# Reading a minibinder's interface with restriction endonuclease subunit S

The target is a bacterial restriction endonuclease subunit S, or possibly one domain of it: MFGNPVSNNKGWNTLPIKDVAPESPSIEKQTGKVWILNLDMIESNTGKVVEKVFENDSNLLSVAPFDEGNVLYSKLRPYLNKVVIPDGKGYATTELVPLRPNQELLNLTFFSHLLRGDDFVTYANSISTGTKMPRMPLNDLRKFQCILPPIEKQNEFEEIAHQADKS

The starting design is a 65-residue minibinder: ETERERSIRIVRRRLDNTKEWLEDYKADERAAGEDGTPESKEDTQKFRNDVALFQGMLARLLAAQ

Co-folded model of the target and the binder:
Amino acid sequence: MFGNPVSNNKGWNTLPIKDVAPESPSIEKQTGKVWILNLDMIESNTGKVVEKVFENDSNLLSVAPFDEGNVLYSKLRPYLNKVVIPDGKGYATTELVPLRPNQELLNLTFFSHLLRGDDFVTYANSISTGTKMPRMPLNDLRKFQCILPPIEKQNEFEEIAHQADKS
Amino acid sequence: ETERERSIRIVRRRLDNTKEWLEDYKADERAAGEDGTPESKEDTQKFRNDVALFQGMLARLLAAQ
């Protein structure tokens, strides 16, 4: 148990998301039929993709490439809690932010679950802007002080989380 | 349902939702007095590009019948 990651009541060391999990899309270019991922294809709360669609790479415009090293965070309607670690390479539409944890410090699965956790979702929703389209402000996401428990504890959490996701 | 029929259903829903998001975003930016700023114009254009992406996908799926 890591406590409340927003208040950091356990007193863990922290780094801002912009330093420990910067916005870093994939550098790999894909050709042919490519996976297009949109917020509505992600199941709320579970971190699962429930639909896949494909399009020819020649028809893409303003999408962000992603890979398995990303945590894709939806900045739109934070209360929907749509965060995913993709199981392949693809391209994300505007609302998905491709964060890339430095896995020497921040386990990919641990980070995904932190962002999907009730405390972070409540925080993101409380600071969101816009009435019709509530949005997590990117600057607040970037400067959020992400807790960094010992990497070994984060890896233990990953094992537990993978067992639960398989059920 | 065939793969083509599934793709049409999914893409049609995506297009409708993305159009709604674009309109909601623009309305919020007008209400906040932000709709002329460089940041707001950039984000609006990104949503328009998303709409164009799904419009094109849908058109290509329908034409393949």
């Amino acid at each position: 148990m890591f406590g409340n990651p927003v208040s950091n009541n356990k007193g863990w060391n922290t780094l801002p998301i912009k330093d420990v999990a910067p916005e870093s899309p994939s550098i790999e270019k894909q050709t042919g039929k490519v996976w297009i991922l949109n917020l509505d294809m992600i199941e709320s709360n579970t971190g699962k993709v429930v639909e896949k669609v494909f399009e020819n790479d020649s028809n893409l415009l303003s999408v962000a490439p992603f890979d398995e090293g990303n945590v894709l965070y939806s900045k739109l309607r934070p209360y929907l809690n749509k965060v995913v670690i993709p199981d392949g390479k693809g391209y994300a539409t505007t609302e998905l932010v491709p964060l890339r944890p430095n896995q020497e410090l921040l386990n990919l699965t641990f980070f995904s679950h932190l962002l999907r956790g009730d405390d972070f979702v409540t925080y993101a929703n409380s600071i969101s802007t816009g009435t019709k389209m509530p949005r997590m402000p990117l600057n607040d996401l970037r400067k959020f002080q992400c807790i960094l428990p010992p990497i070994e504890k984060q890896n233990e959490f990953e094992e537990i989380a993978h067992q639960a996701d398989k059920s | 349902e065939t793969e083509r029929e599934r793709s049409i259903r999914i893409v049609r829903r995506r297009l409708d939702n993305t159009k709604e998001w674009l309109e909601d975003y623009k309305a919020d930016e007008r209400a906040a007095g932000e709709d002329g700023t460089p940041e707001s114009k950039e984000d609006t254009q990104k949503f328009r590009n998303d709409v164009a992406l799904f419009q094109g996908m849908l058109a290509r799926l329908l034409a393949a019948q």

The binder meets the site with two helices. Helix 1 runs past target N38, D40 and L76 to the target loop spanning G130 to R135. Helix 2 faces target T93, T94 and E95 and the stretch from target V53 to S62. Residues belong to the binder unless marked as the target's.

All structures and binding outcomes here are computed predictions, not measurements. Each trial modifies the current lead, the best design so far, and is judged against it.

## Trial 1: F54Q and M57H

On helix 2, F54 rests against target I36, N38 and T93, and M57 against target V53 and E55. In which direction do F54Q and M57H push binding?

Prediction: Steeply downward. Q54 makes no lasting contact, H57 turns to target N59 and L61, and the binder shifts. Lost hydrophobic packing is a likely cause, though neither substitution can be blamed alone.

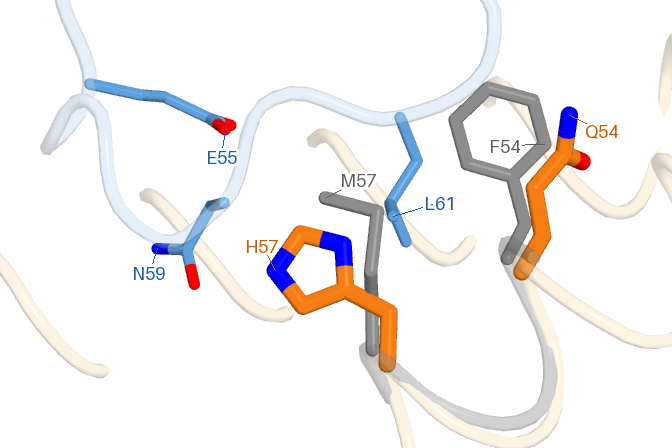
F54Q and M57H near target E55, N59 and L61, with the old binder laid onto the new pose (old side chains gray, new ones orange, target residues blue). Dashes in these pictures mark polar contacts in a single prediction; the description keeps to bonds found in a majority of the models.

## Trial 2: D24Y and K46A

D24, on helix 1, forms a salt bridge with target R77, while the backbone of K46, on helix 2, hydrogen-bonds to target T94. Does binding get worse or better with D24Y and K46A?

Prediction: Worse, most likely. Y24 still touches target K132 and M133 but cannot form the salt bridge, and A46 only grazes target T94. Either loss could matter.

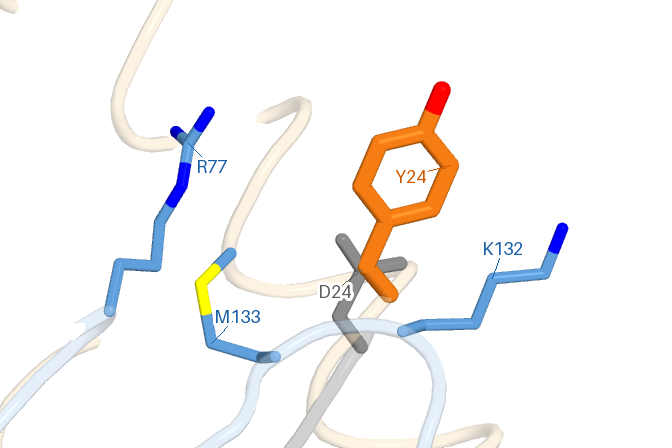
D24Y beside target R77, K132 and M133.

## Trial 3: K46Y

Besides its backbone bond, K46 leans against target T94. Does K46Y raise, lower or preserve binding?

Prediction: It lowers it. Y46 still touches target T94, but both it and D50 lose their hydrogen bonds to that residue. Trial 2 also cost D50 its bond to the target backbone, so replacing K46 may unsettle this neighbor.

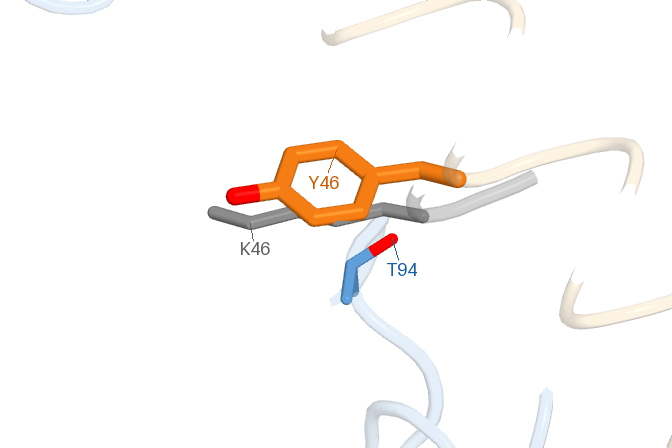
K46Y beside target T94.

## Trial 4: D50K

D50, on helix 2, hydrogen-bonds to the backbone and side chain of target T94, close to the like charge of target E95. Does the design bind better with D50K?

Prediction: No, far worse. The binder cannot be placed reliably, so there are no new contacts to read. The aspartate's hydrogen bonds probably outweigh any repulsion.

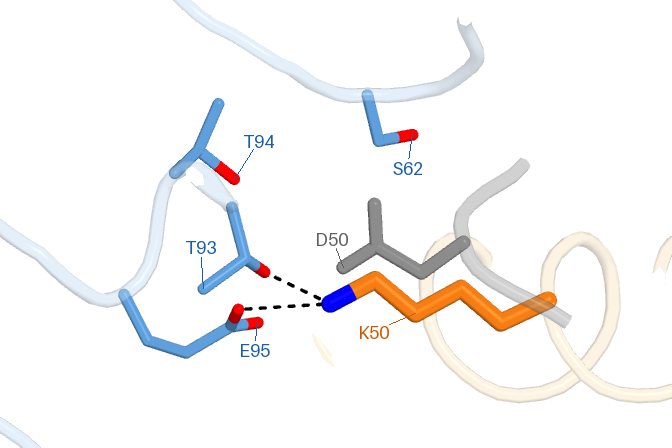
D50K with target S62, T93, T94 and E95.

## Trial 5: D35E and D43Q

Neither D35, in the binder's loop, nor D43, on helix 2, touches the target consistently. In which direction do D35E and D43Q push binding?

Prediction: Strongly upward. Q43 hydrogen-bonds to target T94 and E95, and F47 gains contact with target E95, while E35 stays uninvolved. A longer, neutral amide plausibly suits this acidic spot better than aspartate, although neither substitution is tested alone. Both pass into the current lead.

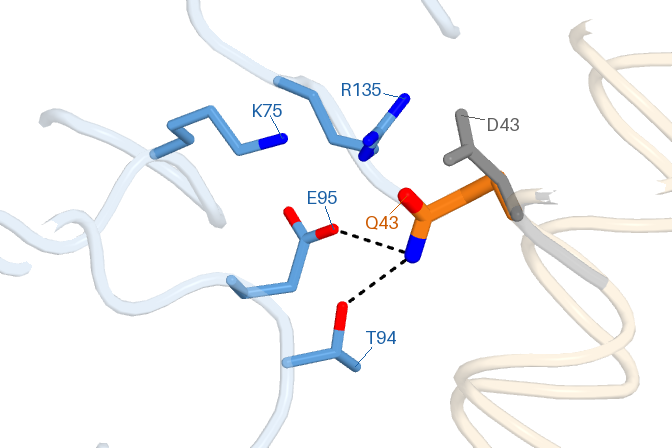
D43Q among target K75, T94, E95 and R135.

## Trial 6: T18V and M57K

T18, on helix 1, brushes target N38, and M57 lies against target V53 and E55. Can you tell whether binding gets worse or better with T18V and M57K?

Prediction: Much worse, most likely. V18 loses touch, while K57 pairs with target E55 and bonds to the backbone of target F54. These gains may not repay the cost of stripping water from lysine, but T18V could also be responsible.

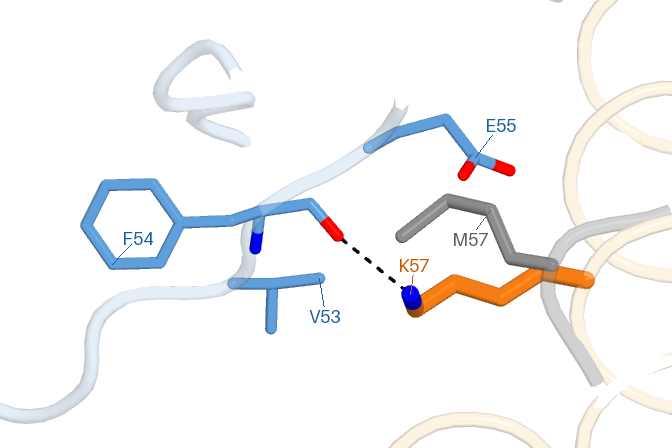
M57K beside target V53, F54 and E55.

## Trial 7: N17K and F54Y

N17, on helix 1, hydrogen-bonds to target D40, and F54 contacts target N38 and T93. Do N17K and F54Y raise, lower or preserve binding?

Prediction: They lower it sharply. K17 scarcely reaches target D40 despite its opposite charge, and Y54 trades packing for a hydrogen bond to target N38. Either position may depend on a close fit.

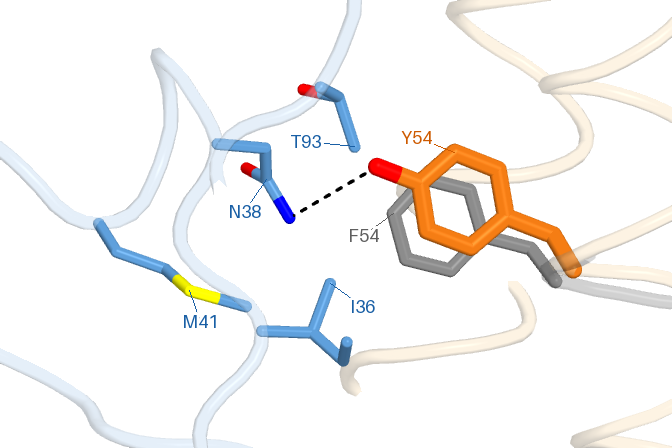
F54Y among target I36, N38, M41 and T93.

## Trial 8: F54N

The ring of F54 covers target N38 and T93. Does the design bind better with F54N?

Prediction: No, far worse. N54 holds no stable contact. This lone substitution suggests that the position needs a large nonpolar surface, which a small amide lacks.

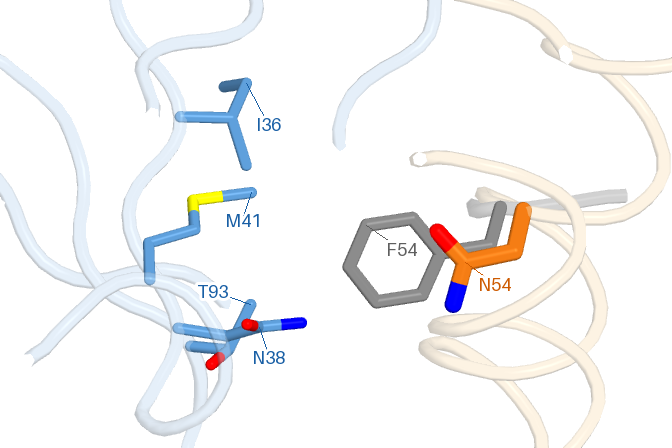
F54N among target I36, N38, M41 and T93.

## Trial 9: D28E and F54Q

D28, on helix 1, hydrogen-bonds to the backbone of target T131, K132 and M133, while F54 meets target N38 and T93. Which way do D28E and F54Q push binding?

Prediction: Far downward. E28 keeps the backbone bonds and adds a salt bridge to target R135, but Q54 only skims its partners. Losing the ring may hurt, and so may lengthening the acid.

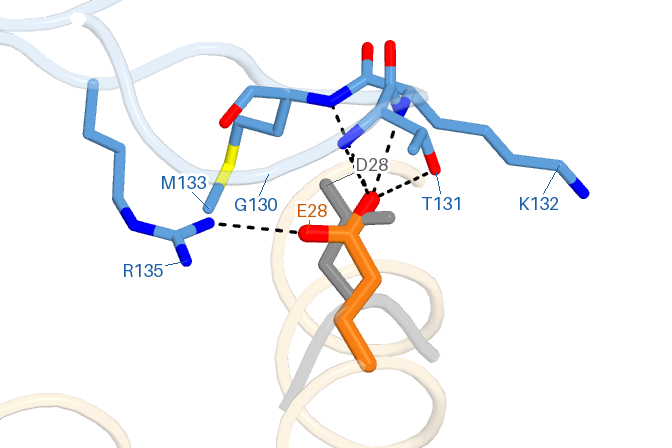
D28E with target G130, T131, K132, M133 and R135.

## Trial 10: Y25F

Y25, on helix 1, lies against target M133 and R135. Is binding worse or better with Y25F?

Prediction: Far worse, most likely. F25 retains only target R135, and Q43 and F47 lose their hold on target E95. The hydroxyl may help position the ring, but the contacts do not fully explain so large a drop.

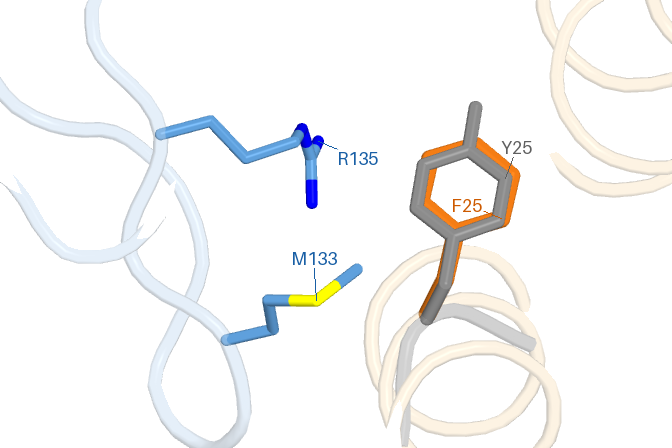
Y25F beside target M133 and R135.

## Trial 11: D28A

D28 nestles against target G130 to K132 and bonds to that loop's backbone. Does D28A raise, lower or preserve binding?

Prediction: It lowers it greatly. A28 merely brushes target K132 and M133, and D24 and A27 lose contact with target K132. The carboxylate probably anchors this end of the helix by accepting hydrogen bonds from backbone NH groups.

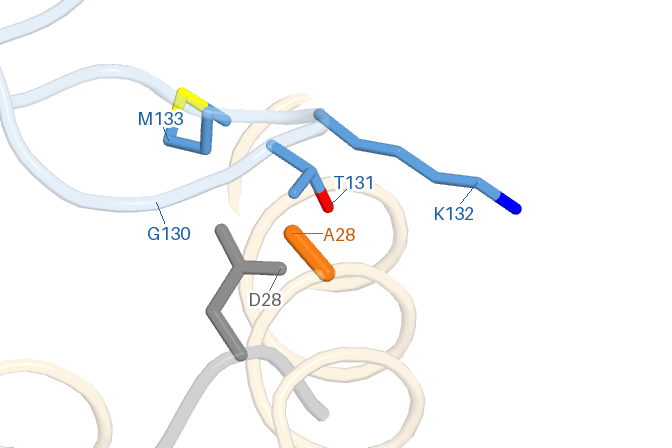
D28A with target G130, T131, K132 and M133.

## Trial 12: R60K

R60, on helix 2, forms a salt bridge with target E55 and touches target N59. Does the design bind better with R60K?

Prediction: No, much worse. K60 pairs with target E55 and D57, but R14 loses its bridge to target D40 and Q43 its bond to target E95. The local contacts do not explain the result; the distant losses might.

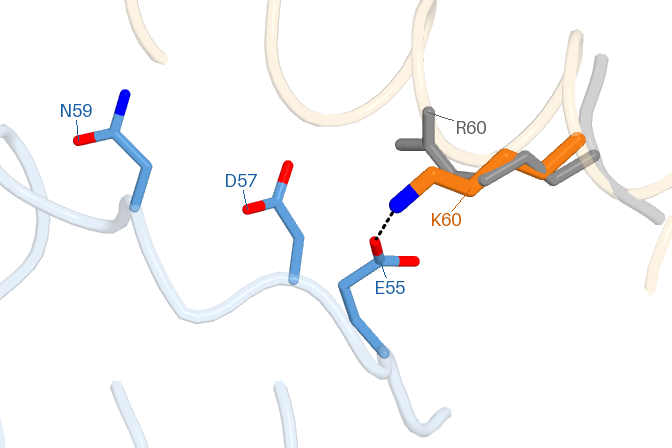
R60K near target E55, D57 and N59.

## Trial 13: D28E

D28 holds the backbone of target T131 to M133 with a short side chain. In which direction does D28E alone push binding?

Prediction: Sharply downward. E28 keeps those bonds but sits less snugly against target T131 and K132, and A27 parts from target K132. The extra methylene group seems to spoil the spacing even though the charge is unchanged.

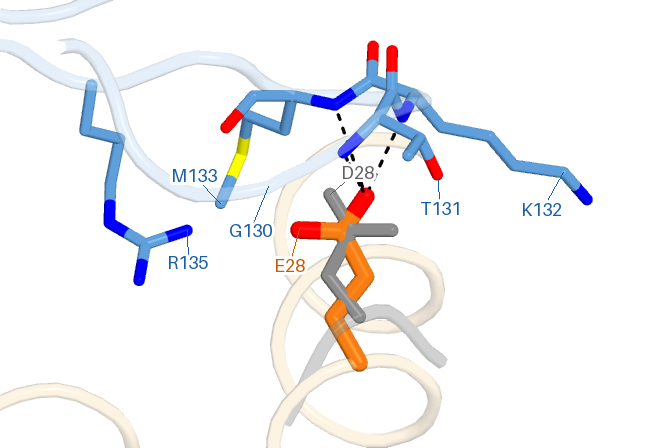
D28E beside target G130, T131, K132, M133 and R135.

## Trial 14: W21L

W21, on helix 1, spans target N38, L39, D40, L76 and M133. Can you tell whether binding gets worse or better with W21L?

Prediction: Much worse, most likely. L21 reaches only target L76 and M133. Leucine is hydrophobic but apparently too small to cover the whole patch.

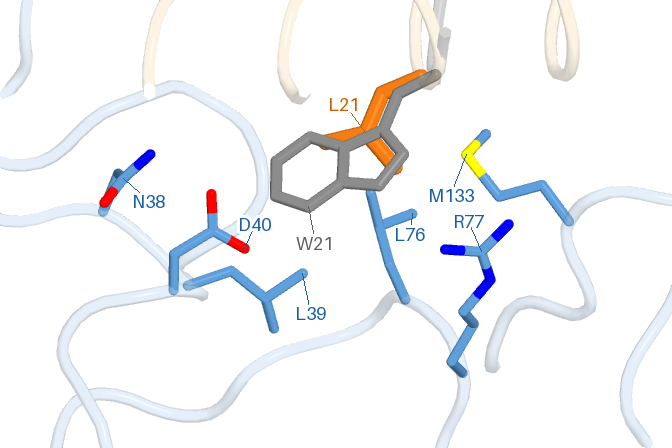
W21L among target N38, L39, D40, L76, R77 and M133.

## Trial 15: W21Y and D28E

W21 fills the space between target D40 and M133, and D28 grips the adjoining target loop. Do W21Y and D28E raise, lower or preserve binding?

Prediction: They lower it. Y21 keeps most of the tryptophan's partners and hydrogen-bonds to target D40, while E28 loses the backbone bond to target M133. The drop is smaller than with D28E alone, hinting that tyrosine partly compensates in this setting.

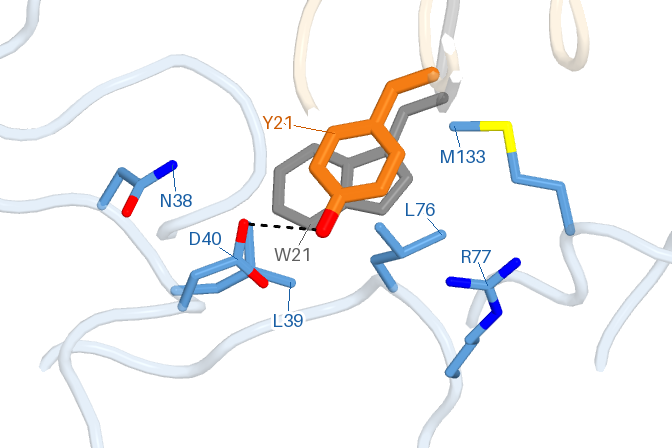
W21Y among target N38, L39, D40, L76, R77 and M133.

## Trial 16: R14K

R14, on helix 1, touches target M41 and forms salt bridges with target D40 and E51. Does the design bind better with R14K?

Prediction: No, far worse. K14 keeps the bridge to target E51 but only rests against target D40. Losing the polar link to that aspartate may be the cost.

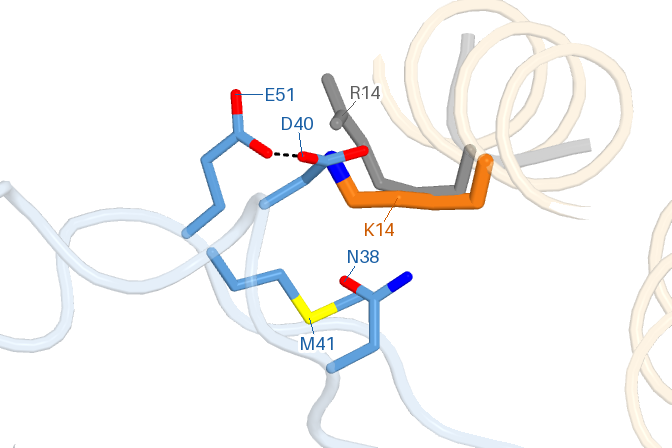
R14K near target N38, D40, M41 and E51.

## Trial 17: R14S

The long, charged R14 links target D40 and E51. Which way does R14S push binding?

Prediction: Upward. S14 hydrogen-bonds to target D40, and F54 regains contact with target I36. Taken with R14K, this suggests that a direct bond to target D40 matters more than positive charge. R14S joins the current lead.

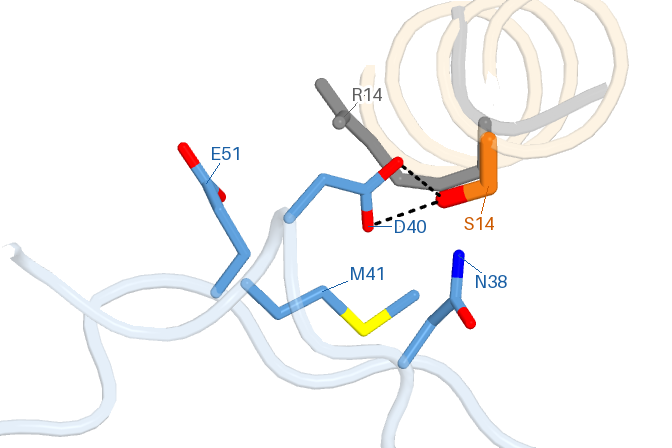
R14S near target N38, D40, M41 and E51.

## Trial 18: R60H

R60 still pairs with target E55 and touches target N59. Does binding get worse or better with R60H?

Prediction: Most likely neither. H60 hydrogen-bonds to target E55, which seems an adequate replacement, and unlike lysine it leaves the remaining interface intact. The current lead keeps R60.

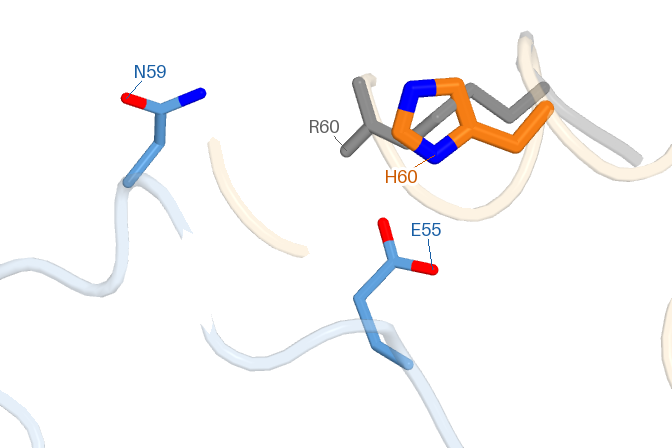
R60H beside target E55 and N59.

## Trial 19: Q43H and D50R

Q43 hydrogen-bonds to target T94 and E95, and D50 to the backbone of target T94. Do Q43H and D50R raise, lower or preserve binding?

Prediction: They lower it. H43 falls out of contact, while R50 gives up the backbone bond, bonding instead to the side chain of target T94 and pairing with target E95. The new links apparently cannot replace the old network, though each substitution's share is unknown.

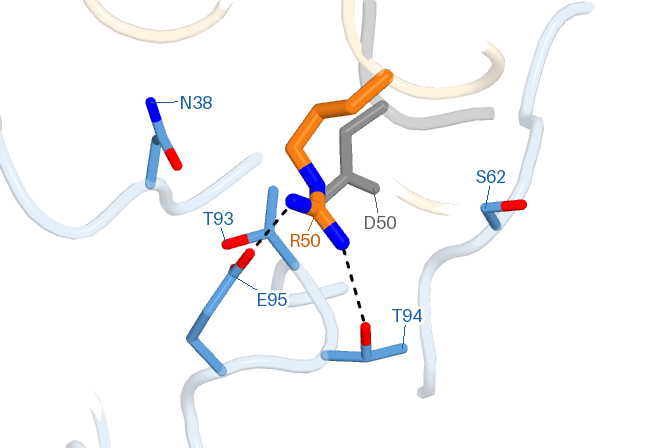
D50R with target N38, S62, T93, T94 and E95.

## The resulting design

The best design comes from trial 17, carries R14S, D35E and D43Q, and is predicted to bind far better than the start, with a confidently modelled interface.

Its sequence is: ETERERSIRIVRRSLDNTKEWLEDYKADERAAGEEGTPESKEQTQKFRNDVALFQGMLARLLAAQ

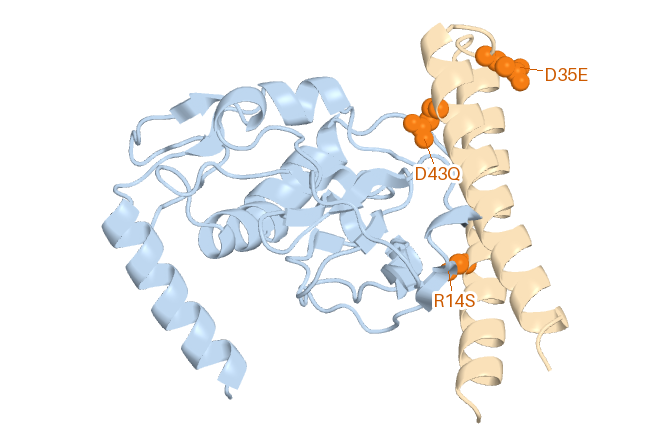
The whole final complex, with the target pale blue, the binder pale orange and the side chains changed by R14S, D35E and D43Q as orange spheres.

## What this target wants from a binder

On helix 1, the predictions favor serine at 14 and asparagine at 17 to hydrogen-bond with target D40, a broad aromatic ring at 21, and tyrosine at 25. They also favor aspartate at 24, facing target R77, and at 28, where a short acid fits the backbone of target T131 to M133.

On helix 2, they favor glutamine at 43 (introduced together with E35), lysine at 46 and aspartate at 50 around target T94 and E95. Phenylalanine at 54 and methionine at 57 supply nonpolar packing near target I36 and V53, and either arginine or histidine at 60 serves target E55.

The predictions disfavor polar replacements at 54, leucine at 21, a longer or shorter side chain at 28, and positive charge at 50. They also warn against trusting a substitution because it looks conservative or adds a salt bridge: R14K, Y25F, D28E and R60K all sharply weaken computed binding.